# Shaping a nanobody against CheD

The target was the probable chemoreceptor glutamine deamidase CheD from Priestia: MGFVRAPSCIYTVGLGSCVGVVIYDQKEKMAAMAHVMLPYAEKSGDRKFNRAKYADTAVYALCETLLQNGGKLENFRAKIAGGAQMFQHYSTEHDMRIGPRNIEALKRFLQEVNVPLLSKDVGGRRGRTIKFDPVSEVLFIRSINTNVREI

The starting binder was a 123-residue nanobody: QVQLVESGGGLVQPGGSLRLSCAASGFTISSYAMTWVRQAPGKGPEWIATIFALGYKIYDDSTKGRFTISRDNAKNTLYLQMTSLKPEDTALYYCAKEGFGFNSDLEASLDYRGPGTQVTVSS

Numbering runs sequentially along each chain, with no antibody scheme. None of these binders was made or assayed, so all structures and outcomes are computed predictions.

The site was largely helical. On the target, Tyr60, Cys63, Phe109 and Val113 formed a hydrophobic patch beneath the binder's CDR2. CDR1 lay by target Glu64 and Gln68, while CDR3 reached toward target Phe49, Arg51 and the N-terminus.

## A53L and G101K

Binder Ala53 rested against target Glu64, while Gly101 in CDR3 had no stable partner. The A53L/G101K variant was predicted to bind far less strongly. Leu53 added a backbone hydrogen bond to Glu64 and Lys101 found nothing to hold, but the binder shifted, losing contacts with target Gln68 and Val113. The larger leucine may have displaced it, though neither swap was tried alone.

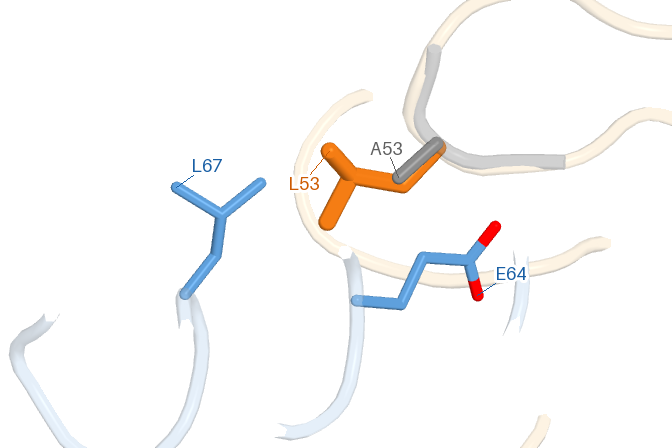
A53L beside target Glu64 and Leu67, with the old side chain gray, the new one orange and target residues blue. In every panel, a dashed line is a polar contact in that particular model; some don't hold up in repeat predictions, and the text doesn't count them.

## L54I, K57H and N103Q

Binder Leu54 nestled among target Tyr60, Cys63 and Val113; binder Lys57 only grazed target Glu42, as Asn103 did Phe49 and Asn50. What followed from these swaps was a large predicted impairment. No reliable binding position emerged, leaving no contacts from which to assign blame.

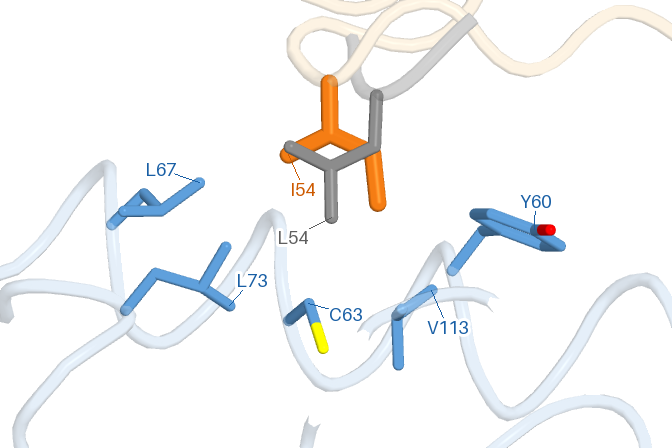
L54I among target Tyr60, Cys63, Leu67, Leu73 and Val113.

## A33Y, L54M and I58H

This design changed binder Leu54 together with Ala33, whose backbone bonded to target Glu64, and Ile58, which lay against target Glu42 and Thr57. The combination sharply reduced modelled binding. The nanobody could not be placed with confidence, and any of the swaps might have been responsible.

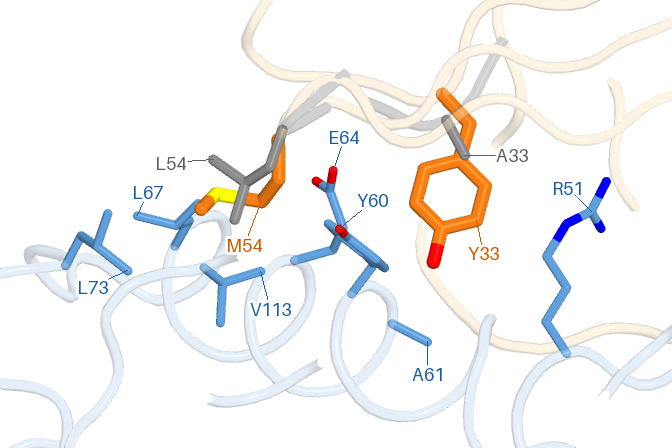
L54M and A33Y, with target residues including Arg51, Tyr60, Glu64 and Val113.

## L54W and K57M

Here the binder's leucine on the hydrophobic patch became tryptophan, and its lysine near target Glu42 became methionine. The computed verdict was severe impairment. Again no convincing complex formed. An indole may be too bulky for the leucine's space, although K57M could have contributed.

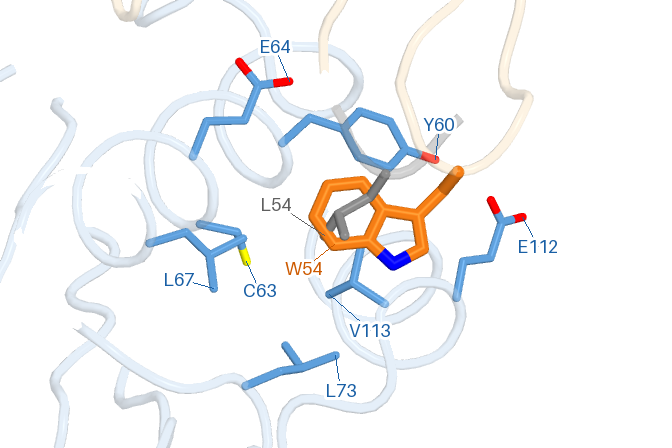
L54W, with target residues including Tyr60, Cys63, Leu73 and Val113.

## Y56R

Binder Tyr56 hydrogen-bonded to target Asp56 and leaned on target Tyr60 and Phe109. Predicted binding with Y56R worsened. The arginine kept those neighbours, formed a salt bridge with Asp56 and bonded to its backbone, while binder Glu98 lost touch with target Phe49. The new charge pair probably did not repay the loss of a rigid ring in aromatic surroundings.

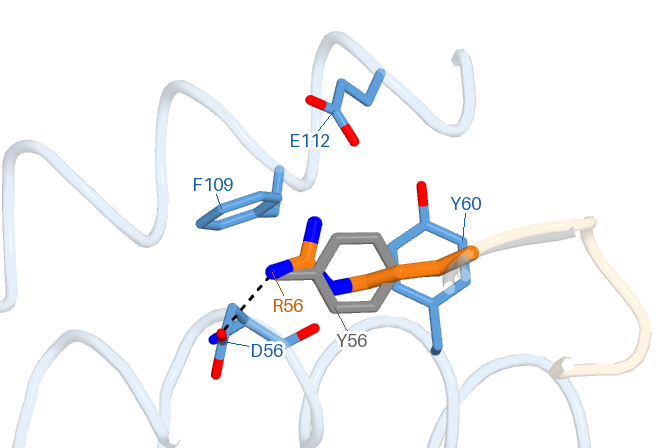
Y56R beside target Asp56, Tyr60, Phe109 and Glu112.

## L54I

Binder Leu54, against target Tyr60, Cys63 and Val113, was now changed alone. The L54I variant was expected to bind far less strongly than the starting design. It had no dependable pose, so this swap sufficed to explain the earlier result with K57H and N103Q. Isoleucine is as greasy as leucine but branches nearer the backbone, which suggests that shape mattered here.

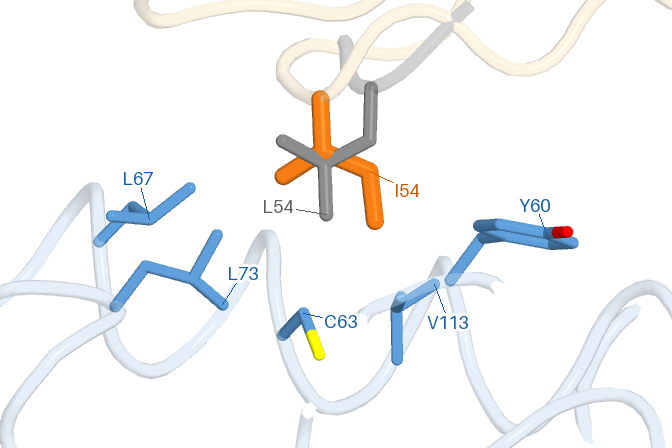
L54I with target Tyr60, Cys63, Leu67, Leu73 and Val113.

## S31I

Ser31 in CDR1, which only brushed target Gln68, became isoleucine. What followed was a predicted enhancement, making this the best design so far. Ile31 packed against target Leu67 and Gln68 and made a backbone hydrogen bond to the latter. Covering Leu67 apparently outweighed the loss of binder Ala33's bond to target Glu64 and of CDR2 contacts with target Glu42.

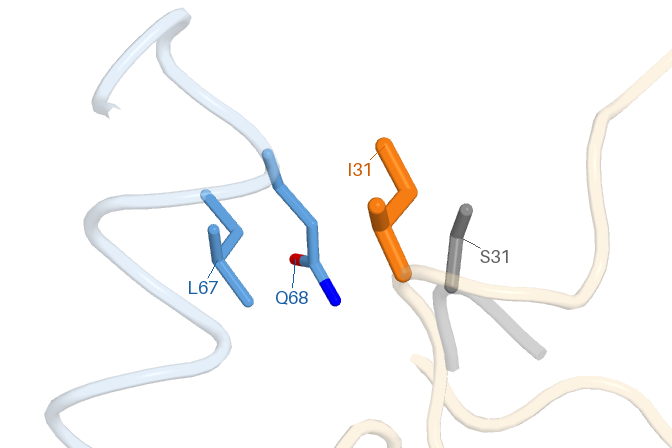
S31I beside target Leu67 and Gln68.

## I58L and F102D

In the S31I design, binder Ile58 scarcely reached target Arg51 and Thr57, and binder Phe102 only skimmed target Asn50. Swapping both boosted modelled binding, and the pair was carried forward. Leu58 settled against target Glu42, while Asp102 met Asn50 and hydrogen-bonded to the backbone of target Met1. A small polar residue may suit that spot, but the credit could not be divided.

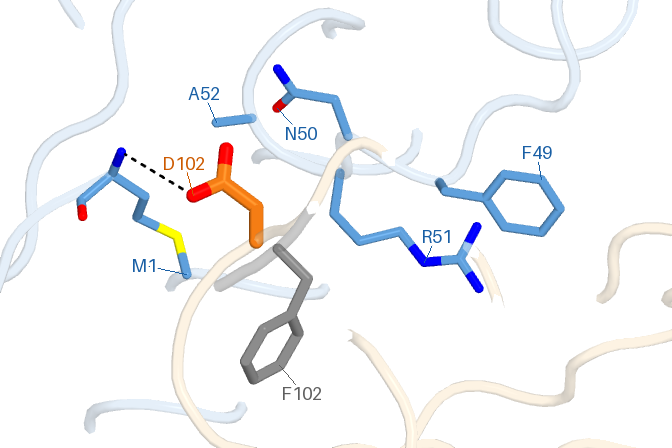
F102D with target Met1, Phe49, Asn50, Arg51 and Ala52.

## I31S and D102F

These swaps reverted binder Ile31, on target Leu67 and Gln68, and binder Asp102, on target Met1 and Asn50. The prediction was a large impairment. Ser31 kept only its backbone bond, and binder Phe52 and Ala53 lost contacts with target Glu64. Phe102 packed against target Met1, Arg51 and Ala61, evidently without compensating.

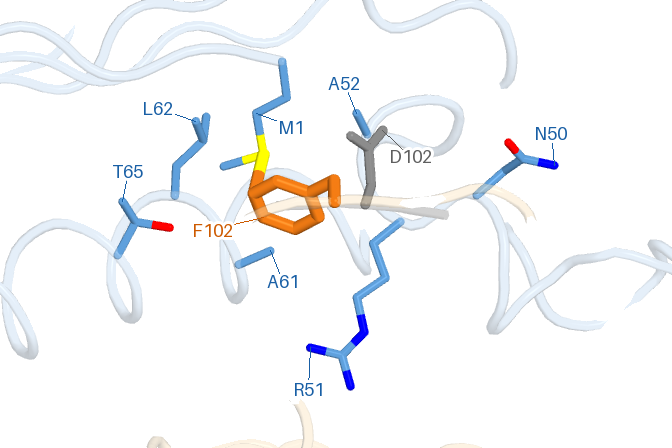
D102F, with target residues including Met1, Asn50, Arg51 and Ala61.

## Y32H, F100Q and S104D

Binder Tyr32 lay against target Gln68; in CDR3, Phe100 had no lasting contact and Ser104 grazed target Phe49. Computed binding with these swaps improved, and this became the best design so far. His32 added a hydrogen bond to Gln68, Gln100 just reached target Met1, and Asp104 formed a salt bridge with target Lys53. Binder Gly101 also gained backbone-to-backbone bonds with target Arg51 and Ala52. The salt bridge may have helped seat CDR3, though no swap was isolated.

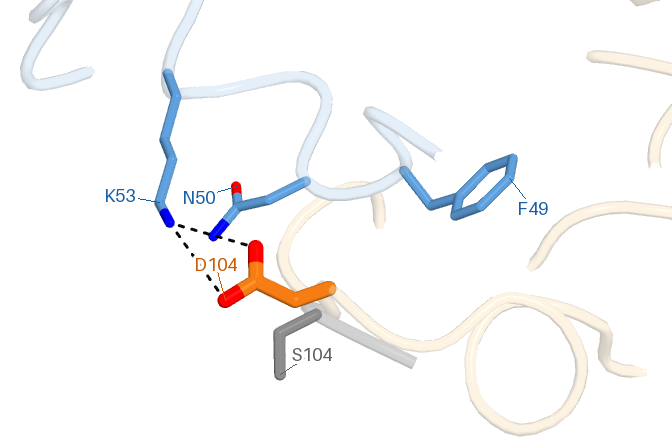
S104D beside target Phe49, Asn50 and Lys53.

## L106D

Binder Leu106 rested on target Phe49. The L106D variant was predicted to bind less strongly. Asp106 bonded instead to target Asn50 and the Met1 backbone, and the pose moved. Despite some new CDR3 packing, binder Trp47 left Phe49, and binder Thr50 and Gly101 lost their bonds to target Arg51. Hydrophobic cover for Phe49 probably helped hold the arrangement together.

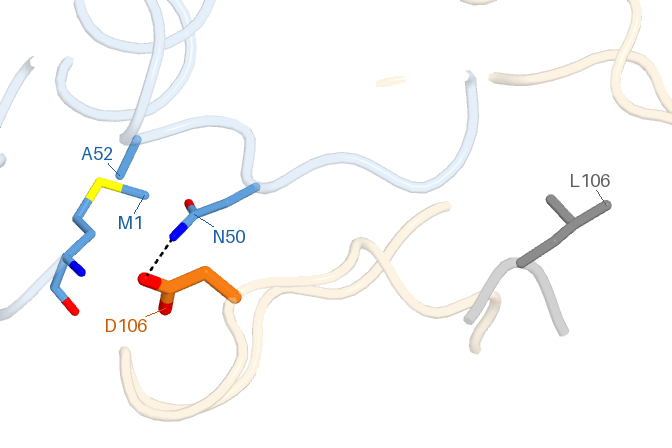
L106D with target Met1, Asn50 and Ala52, the old binder laid onto the new pose.

## N103S

Binder Asn103, paired backbone to backbone with target Asn50, became serine. What followed was essentially no net predicted effect, and the asparagine stayed. Serine made the same bond, as one might expect of a contact that uses no side chain.

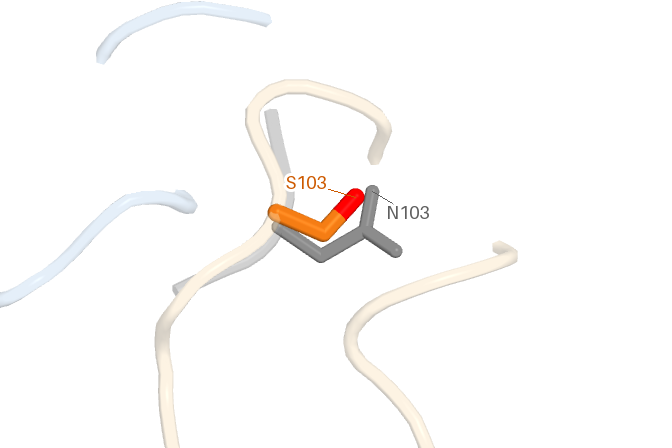
N103S, with no target residue close enough to be drawn.

## H32Y and D104M

Binder His32 hydrogen-bonded to target Gln68, and binder Asp104 paired with target Lys53. Replacing both reduced modelled binding. Tyr32 kept the packing without the bond, and Met104 merely brushed target Asn50. The binder shifted, again losing Trp47's contact with target Phe49 and the Thr50 and Gly101 bonds to target Arg51. At least one of the replaced polar groups likely steadied the pose.

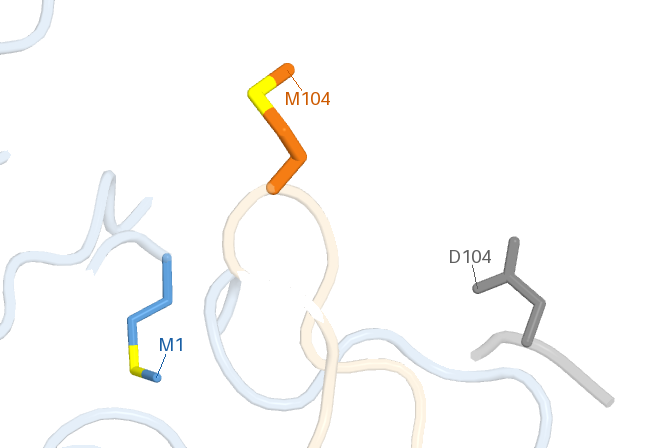
D104M near target Met1, the old binder laid onto the new pose.

## G55R, D102G and L106Q

Binder Gly55 lightly touched target Tyr60, binder Asp102 by now only skimmed target Met1 and Asn50, and binder Leu106 covered target Phe49. The computed result was a large impairment. Neither Arg55 nor Gln106 found a steady partner, and Gly102 hardly reached the target's N-terminus. The pose changed, and CDR3 lost its backbone bonds to target Asn50, Arg51 and Ala52. Losing the leucine may have cost something again, as may a floppier loop.

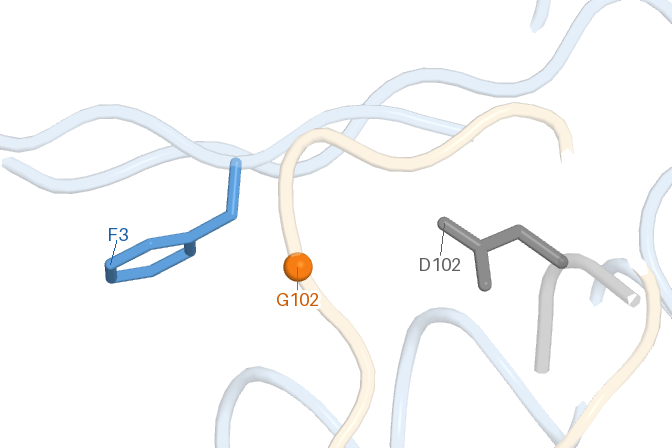
D102G near target Phe3, the old binder laid onto the new pose.

## N103Q and D104H

Binder Asn103 held the backbone of target Asn50, and its neighbour Asp104 held target Lys53. Predicted binding with these swaps worsened. Neither new residue kept a stable contact, and binder Thr50 and Gly101 lost their hydrogen bonds to the target. This fitted the idea of Asp104 as an anchor, although glutamine might also have disturbed the loop where serine had not.

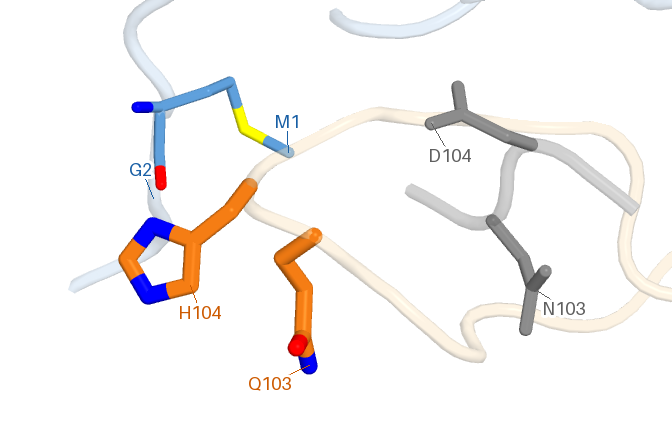
D104H and N103Q near target Met1 and Gly2, the old binder laid onto the new pose.

## I31S

Binder Ile31, lying on target Leu67 and Gln68, was reverted alone. The I31S variant was expected to bind far less strongly. Serine retained the backbone bond to Gln68 but not the packing. Binder Ala33 and Asp102 gained hydrogen bonds, while binder Phe52 and Ala53 again lost contacts with target Glu64. The isoleucine thus seemed both to cover Leu67 and to help position CDR2.

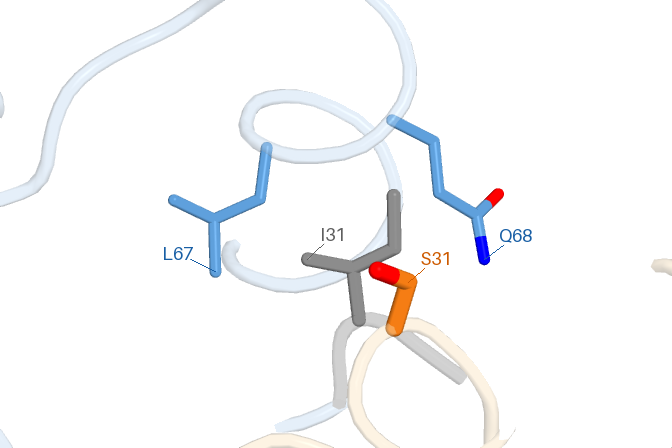
I31S beside target Leu67 and Gln68.

## The final design

The best design overall carried S31I, Y32H, I58L, F100Q, F102D and S104D. It had a confidently modelled interface and was predicted to bind far better than the start.

Its sequence was: QVQLVESGGGLVQPGGSLRLSCAASGFTISIHAMTWVRQAPGKGPEWIATIFALGYKLYDDSTKGRFTISRDNAKNTLYLQMTSLKPEDTALYYCAKEGQGDNDDLEASLDYRGPGTQVTVSS

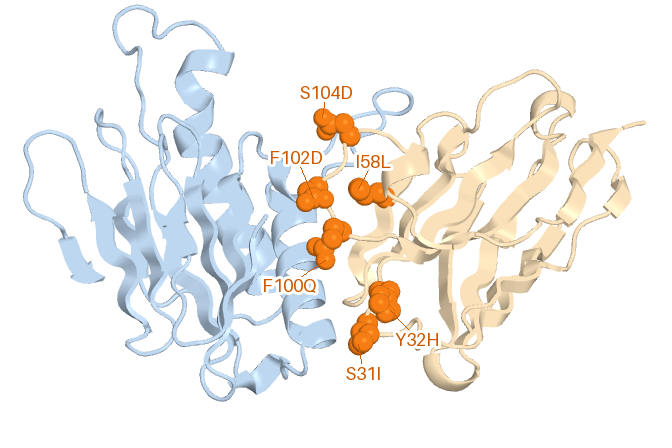
The whole final complex, target pale blue and binder pale orange, with side chains that differ from the start as orange spheres.

## What CheD wants from a binder

On the helical face, the predictions favor well-fitted hydrophobic side chains: binder Ile31 over target Leu67, binder Leu54 among target Tyr60, Cys63, Leu73 and Val113, and the binder's aromatic Phe52 and Tyr56 against target Tyr60. A hydrogen-bonding partner for target Gln68, such as binder His32, also appears useful, though it was never changed alone.

In CDR3, they favor hydrophobic Leu106 on target Phe49 and acidic Glu98 and Asp104 facing target Arg51 and Lys53. Binder Gly101 and Asn103 pair with the target's backbone, and serine serves about equally at 103. The case for binder Phe52 and Glu98 rests on contacts only, and that for Asp104 on combined swaps.

The predictions argue against serine at binder position 31, isoleucine at 54, arginine at 56 and aspartate at 106. With less certainty, they also disfavor methionine or tryptophan at 54, extra bulk at 53, and removing the acid at 104. Extra hydrogen bonds or salt bridges were generally a poor trade for established hydrophobic packing.